Side-chain substitutions in a minibinder against a DUF3127 protein

A site that mixes nonpolar and charged side chains poses a double problem: a binder has to cover the greasy surface while accommodating nearby charges that are costly to take out of water. The DUF3127 domain-containing protein from unclassified Candidatus Gastranaerophilales presents such a site, and the binder here is a helical miniprotein of 82 residues. All structures and binding effects described are predictions from a model, and none is an experimental finding.

Target sequence: MAQTVAATPLSIVDSPKTYLNKTVIMKAKFDKFSTLGLDYKPAFKSSDDYISFLIKRDDTTHDIPLSEMKLFLKRDLAEKFIDLKTDDEIEIKGKVFSDALGDAWIDVSELKIIKKAPETKKN

Starting binder: DIARLLNLMEEIIDSAYTASPEELLRMVEEPIRLASGIPAVPQAVINEFERLSRANIEDPEAFEQAAIRSSIRSRNIIKRAQ

Folding the sequences together gives this model.
């Protein structure tokens, strides 16, 4: 029986094989939507059906994405969260379906907004 | 053909960092002209391309984000229309 494992993004990317074929639940800061990893045969998610997104690293003072984690969600789910902004705190539930390239490739099934980032006004 | 319009949106996303602003503007405007000849295309999809034509085309990251969000909305608009 598949079990949901509470984890941190850094623990997952440190050892993707440990989580392979498991469903994980984790908290992260949303960075941006992306096309990273779509249509990559060894860990295939079609760009016709999926979009990807990035989360931020939390192990450094630098403001950079955690590129070792390829997160995918179906476009229907992405539309429900179309207004996600950089630094929104989210809870992510998904299955680690591949460790290709030594990365964590996750099929996201649920998202929750935990906390909205403070609004930043432009110019 | 609706599938062609969706493929054009994906091509715009893929070109956000490599195409010139002039090329991106042309890529956004062509689907608008094409869609006017296809009665089955929902106006909301045309509106997404028009929205993208007003995006900050000289900021590749901002434009890519606008294009991705437009792609998400457009595919779902078409799915609901079918």
């Amino acid at each position: 029986m598949a079990q949901t494992v509470a984890a941190t993004p850094l623990s997952i990317v440190d050892s993707p094989k440990t989580y392979l074929n498991k469903t994980v639940i984790m908290k992260a800061k949303f960075d941006k939507f992306s096309t990273l990893g779509l249509d990559y045969k060894p860990a295939f998610k079609s760009s016709d059906d999926y979009i990807s997104f990035l989360i931020k690293r939390d192990d450094t003072t630098h403001d950079i994405p955690l590129s070792e984690m390829k997160l995918f969600l179906k476009r229907d789910l992405a539309e429900k969260f179309i207004d996600l902004k950089t630094d929104d705190e989210i809870e992510i539930k998904g299955k680690v379906f591949s460790d290709a390239l030594g990365d964590a490739w996750i099929d996201v099934s649920e998202l929750k907004i935990i906390k909205k980032a403070p609004e930043t006004k432009k110019n | 053909d609706i599938a062609r319009l969706l493929n054009l949106m994906e091509e715009i996303i893929d070109s956000a960092y490599t195409a010139s602003p002039e090329e991106l503007l042309r890529m956004v405007e062509e689907p608008i002209r094409l869609a006017s000849g296809i009665p089955a295309v929902p106006q909301a999809v045309i509106n997404e391309f028009e929205r993208l034509s007003r995006a900050n085309i000289e900021d590749p990251e901002a434009f890519e984000q606008a294009a991705i969000r437009s792609s998400i909305r457009s595919r779902n608009i078409i799915k609901r229309a079918q």

The starting binder meets the target mainly through helix 4. Its Q65, I68, R69 and I72 cover a patch that includes target F33, I51 and I82. Around them, binder E61, R75, K79 and R80 form salt bridges with target K32, D48, D76 and E79, respectively. Both chains have an arginine at position 75, and the two lie close together. Each variant is made from the running best, initially the starting binder, and compared with it.

I72V shortens a helix 4 side chain that rests against target I51, A78, E79 and I82. Predicted affinity is lower, and the starting binder stays. The variant cannot be placed reliably on the target, so its contacts are unknown. Valine keeps the branching of isoleucine but has one carbon fewer, and it may fall short of filling this largely nonpolar space.

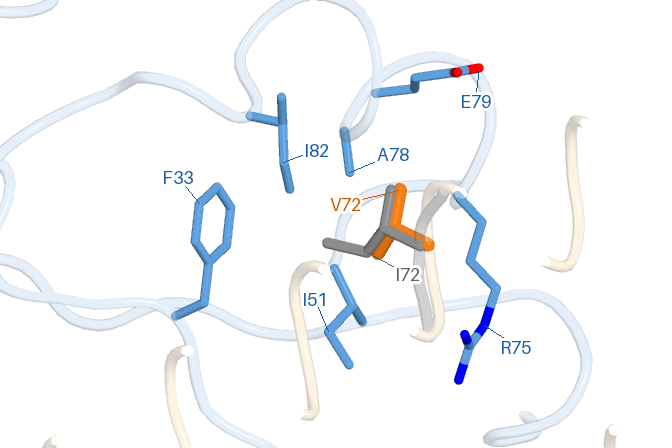
Binder I72V, with the old side chain gray, the new one orange, and target F33, I51, R75, A78, E79 and I82 blue. Only one of the repeated predictions is pictured each time, with dashes for its possible hydrogen bonds; the description keeps to bonds found in a majority of the models.

E10R/E61D/I72T alters the same isoleucine and two glutamates: E10 in helix 1, which pairs with target R75, and E61 in helix 4, which pairs with target K32. The combination is computed to be unfavorable and is dropped. No dependable binding geometry emerges. A reversed charge, a shortened acid and a hydroxyl facing nonpolar surface are all plausible costs, but they cannot be separated here.

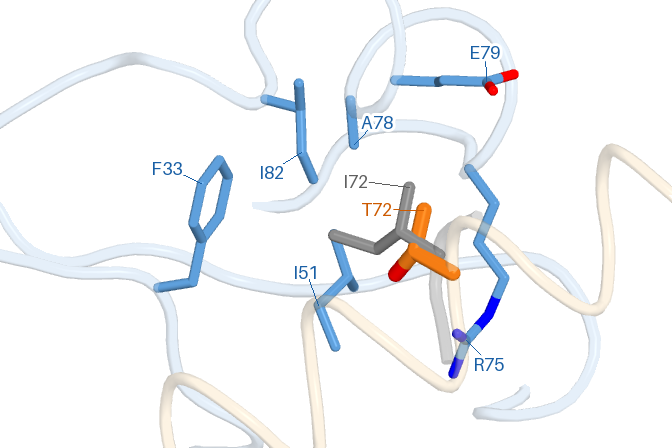
Binder I72T, overlaid on the earlier pose, with target F33, I51, R75, A78, E79 and I82.

S74L replaces a helix 4 serine that has no lasting contact with the target. Predicted affinity is higher, and this becomes the running best. The leucine also stays clear of the target, so contacts do not explain the gain. Leucine favors a helix more than serine does and may steady the segment that carries the interface.

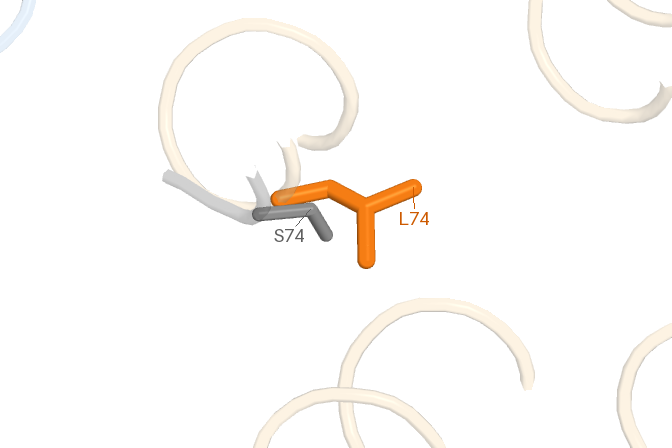
Binder S74L, with no target residue near enough to draw.

R75L removes the helix 4 arginine that forms a salt bridge with target D48 and lies against target R75. The result is a much lower predicted affinity, and the arginine is kept. The model finds no trustworthy pose for the variant. Whatever repulsion exists between the two arginines, the binder residue's reach and attraction to target D48 probably outweigh it.

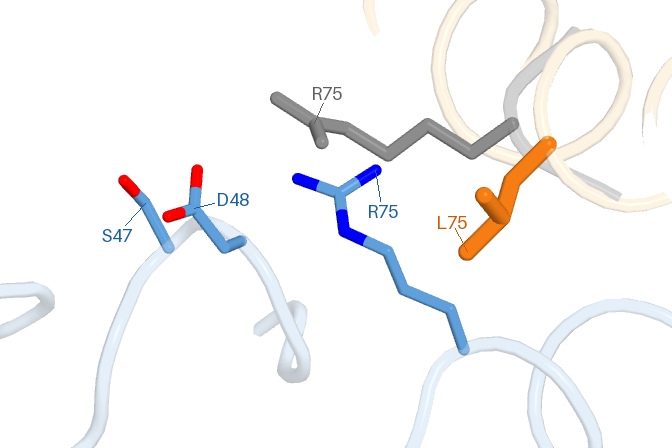
Binder R75L, overlaid on the earlier pose, with target S47, D48 and R75.

E10K/R54K/R73L spans three helices. In the running best, E10 only grazes target R75, R54 in helix 3 has no steady partner on the target, and R73 in helix 4 brushes target E79 and I82. The set is computed to be favorable, and all three substitutions are carried forward. L73 now settles against target E79 and I82, although binder S71 loses its hydrogen bond to target R75. Leucine suits an isoleucine and the carbon stem of a glutamate, which offers a likely explanation, but this variant alone cannot assign the credit.

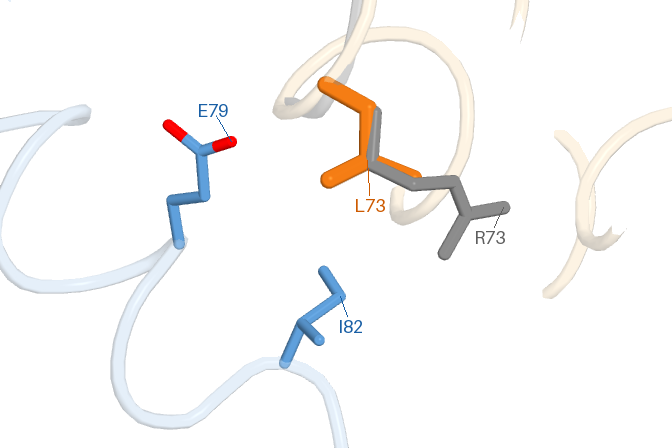
Binder R73L beside target E79 and I82.

A55E/L73R/R75L changes a helix 3 alanine outside the interface, the leucine lying on target E79 and I82, and the arginine paired with target D48. Predicted affinity is far lower, leaving the running best unchanged. R73 makes only glancing contact with the leucine's partners, and L75 scarcely reaches target D48. A salt bridge from binder E64 to target K32 also disappears. New hydrogen bonds from binder S71 and N76 apparently cannot make up for two weakened positions on helix 4.

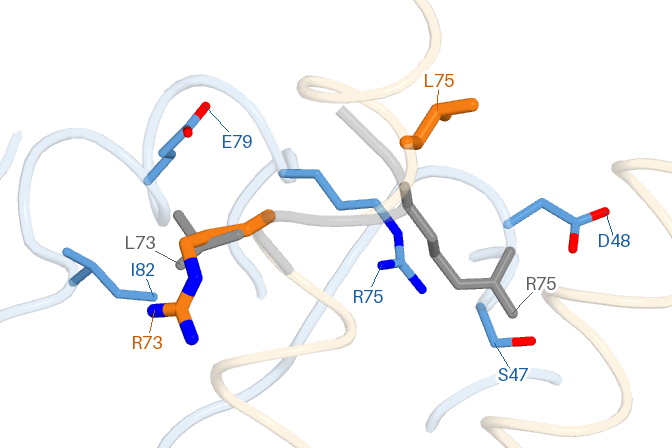
Binder R75L and L73R with target S47, D48, R75, E79 and I82.

R75L is next made alone in the current background, again replacing the arginine that contacts target D48 and R75. It is computed to be strongly unfavorable and is not kept. Leucine still leans on target R75 but cannot form the salt bridge. Binder K10 pairs with target D48 instead and S71 regains its hydrogen bond, while E64 loses target K32 and N76 no longer rests on target R75. Nonpolar contact at position 75 seems insufficient, even when another residue supplies a positive charge nearby.

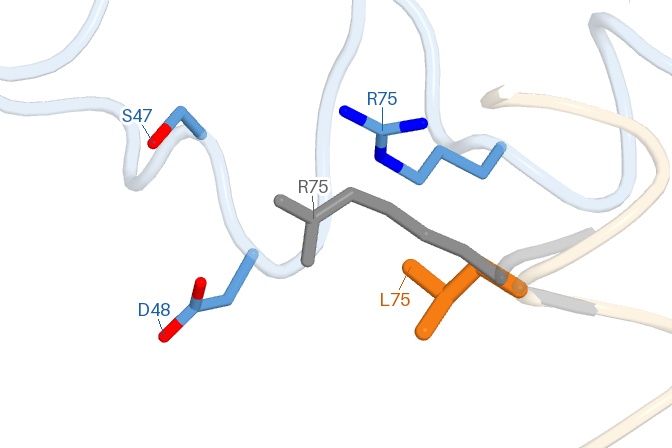
Binder R75L with target S47, D48 and R75.

A55E/L73R leaves binder R75 in place while changing the noncontacting alanine and the leucine that covers target E79 and I82. This pair has lower predicted affinity and is set aside. R73 just reaches target I82. Hydrogen bonds appear elsewhere, including one from binder K10 to target S47, but N76 loses its hold on target R75 and E64 its salt bridge. Lost packing at position 73 is a likely cause, though A55E may contribute.

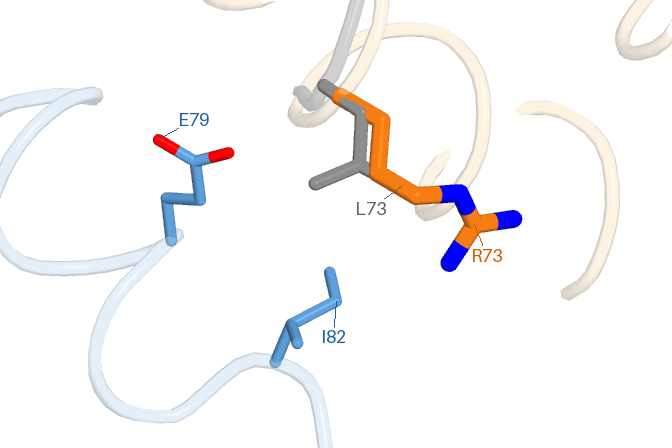
Binder L73R beside target E79 and I82.

E58H replaces a glutamate in the loop before helix 4, where it makes no persistent target contact. The substitution is computed to be favorable and joins the running best. Histidine gains no contact, and the salt bridge between binder E64 and target K32 is lost, so the interface offers no clear explanation. A change in loop preference or overall charge is possible.

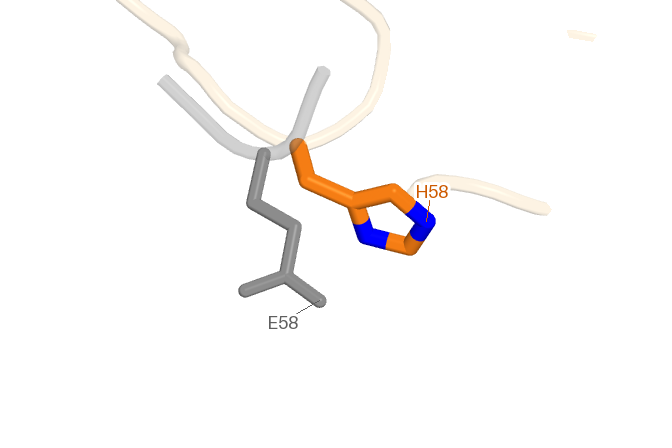
Binder E58H, with no target residue within drawing range.

K54R/L73R/R75L combines a conservative exchange outside the interface with replacement of the leucine on target E79 and I82 and the arginine bridging to target D48. Predicted affinity is lower, and none of the three is retained. R73 only skims its neighbors, while L75 lies against target R75 without a salt bridge. Binder K10 picks up target S47, but I72 loses contact with target F33. Poorer packing and the missing charge pair probably both matter.

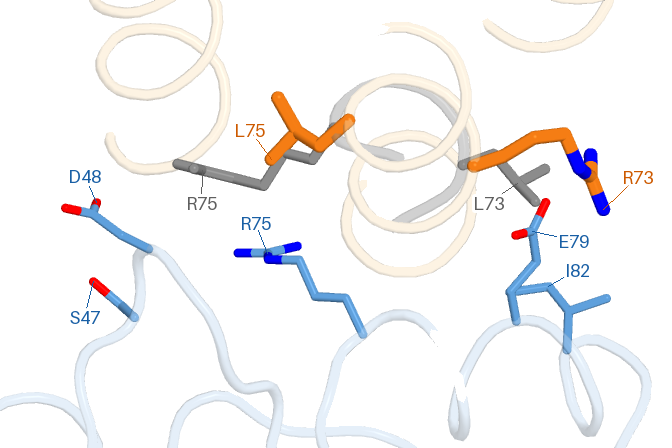
Binder R75L and L73R near target S47, D48, R75, E79 and I82.

I32V/L73R/R75L replaces the same two helix 4 residues, the partners of target E79, I82 and D48, and trims a helix 2 isoleucine that has no stable target contact. The computed effect is strongly unfavorable, so the running best stands. V32 remains out of contact, R73 touches the target only lightly, and L75 keeps only the packing against target R75. Binder I68 gains target T35 as E61 loses its packing against target K32. The helix 4 losses are the likeliest cause, although valine could also loosen the binder's own fold.

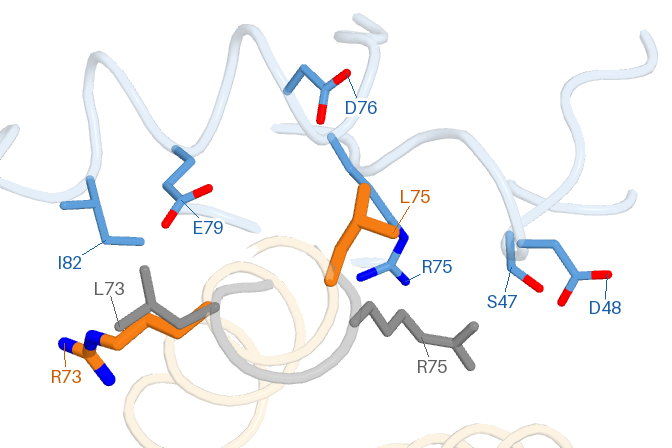
Binder R75L and L73R with target S47, D48, R75, D76, E79 and I82.

K54R/L73R restores two starting arginines, replacing a lysine outside the interface and the leucine against target E79 and I82. Predicted affinity comes out lower, and the variant is discarded. R54 finds no target partner, R73 retains only a marginal contact with target I82, and the other contacts hold. This points toward position 73 without isolating it.

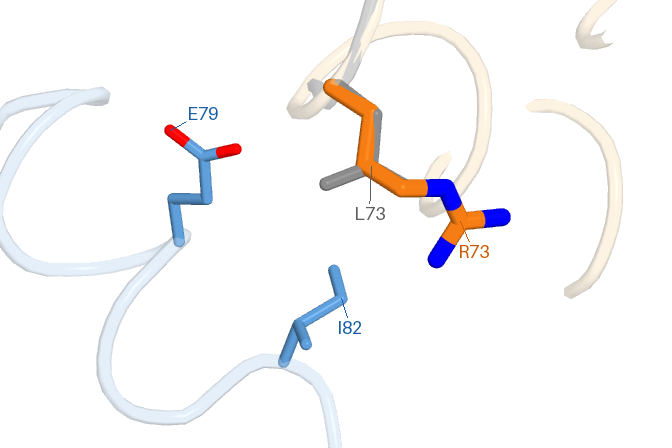
Binder L73R with target E79 and I82.

E61R/L73F/R80K changes three contacts along helix 4. E61 pairs with target K32 while sitting near target D31, L73 covers target E79 and I82, and R80 forms a salt bridge with target E79. Predicted affinity is much lower, and all three are rejected. With no reliable pose, the reason is uncertain. Arginine at 61 could repel target K32 despite the nearby acid, phenylalanine may be too bulky, and lysine may pair less well with target E79.

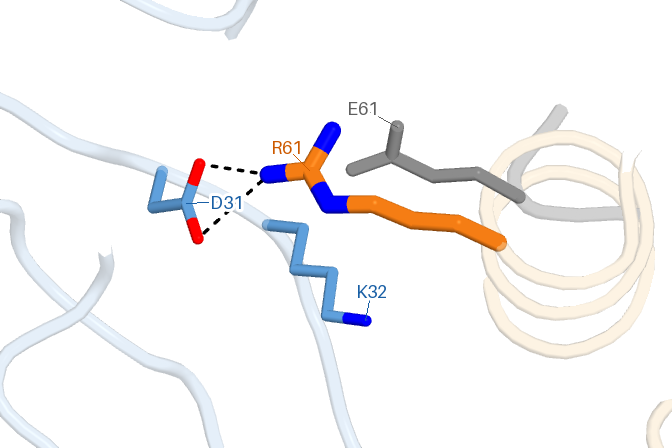
Binder E61R beside target D31 and K32.

L73Y puts an aromatic ring in place of the leucine lying on target E79 and I82. It is computed to be highly unfavorable, and leucine stays. Tyrosine rests against the same two residues, so its contact partners do not account for the drop. A flat, rigid ring with a polar hydroxyl may fit this surface less well than a compact aliphatic group.

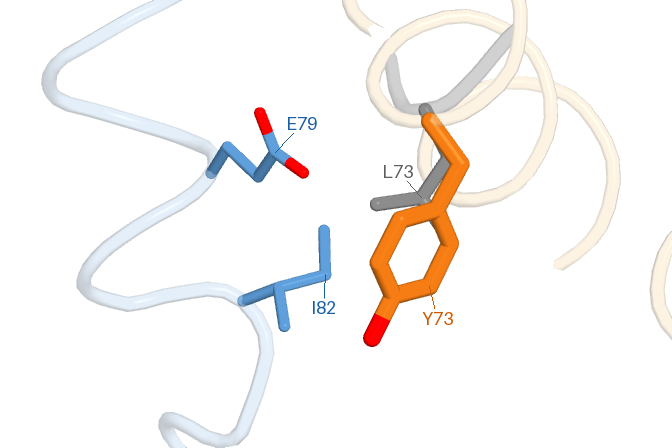
Binder L73Y beside target E79 and I82.

L73R, on its own, exchanges that same partner of target E79 and I82 for the original arginine. Predicted affinity is far lower, and the running best is retained. R73 hardly meets target I82, while binder I68 gains contact with target T35 and E61 stops packing against target K32. Arginine forms no salt bridge with target E79, which suggests that this position is better placed for nonpolar packing than for charge pairing. The variant isolates the value of leucine, although the milder losses in some combinations containing L73R warn against simply adding effects together.

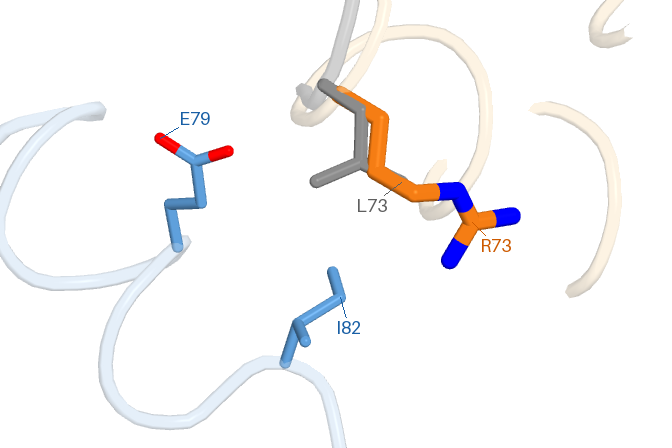
Binder L73R next to target E79 and I82.

D1S/S53A changes the binder's first residue and a serine in helix 3, neither in steady contact with the target. Predicted affinity is higher, and both enter the running best. Neither new residue engages the target, so contacts leave the gain unexplained. Alanine may stabilize helix 3, or removing a negative charge may help, and neither substitution can be credited alone.

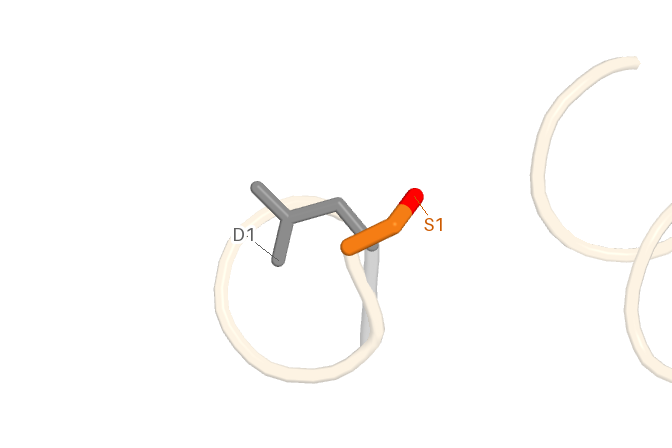
Binder D1S, with no target residue close enough to show.

The overall best design carries D1S/E10K/S53A/R54K/E58H/R73L/S74L. Its predicted affinity is much higher than that of the starting binder, and its interface is modelled with confidence.

Final binder: SIARLLNLMKEIIDSAYTASPEELLRMVEEPIRLASGIPAVPQAVINEFERLAKANIHDPEAFEQAAIRSSILLRNIIKRAQ

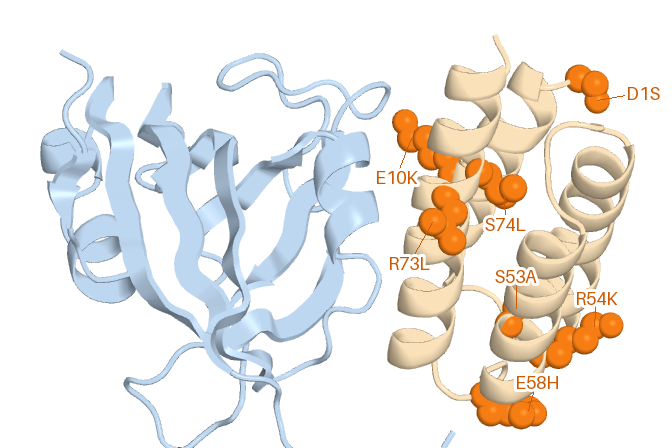
The final complex, with the target pale blue, the binder pale orange and side chains that differ from the start as orange spheres.

The predictions favor a binder whose helix 4 lays aliphatic side chains across the target's nonpolar patch. I68 covers target F33, S34 and I51; I72 sits among target F33, I51, A78, E79 and I82; and L73 extends the cover over target E79 and I82. Single substitutions support isoleucine over valine at 72, and leucine over arginine or tyrosine at 73.

Around this center, the favored design keeps polar side chains. Q65 hydrogen-bonds to the target backbone at F33, R69 to the backbone at I82 and L84, and N76 to target E79 and the backbone of target R75. E61 pairs with target K32, and R80 with target E79. These roles rest on the modelled structure, since none of these positions is varied alone. At binder position 75, arginine is clearly preferred to leucine, although its salt bridge to target D48 is absent from the final model and may be only part of the reason.

The predictions argue against shrinking I72, putting a tyrosine ring or a positive charge at 73, or trading binder R75 for leucine merely because it lies near a like charge. They also favor some changes with no target contact, namely S74L, E58H and the D1S/S53A pair, which may work by supporting the binder's own structure.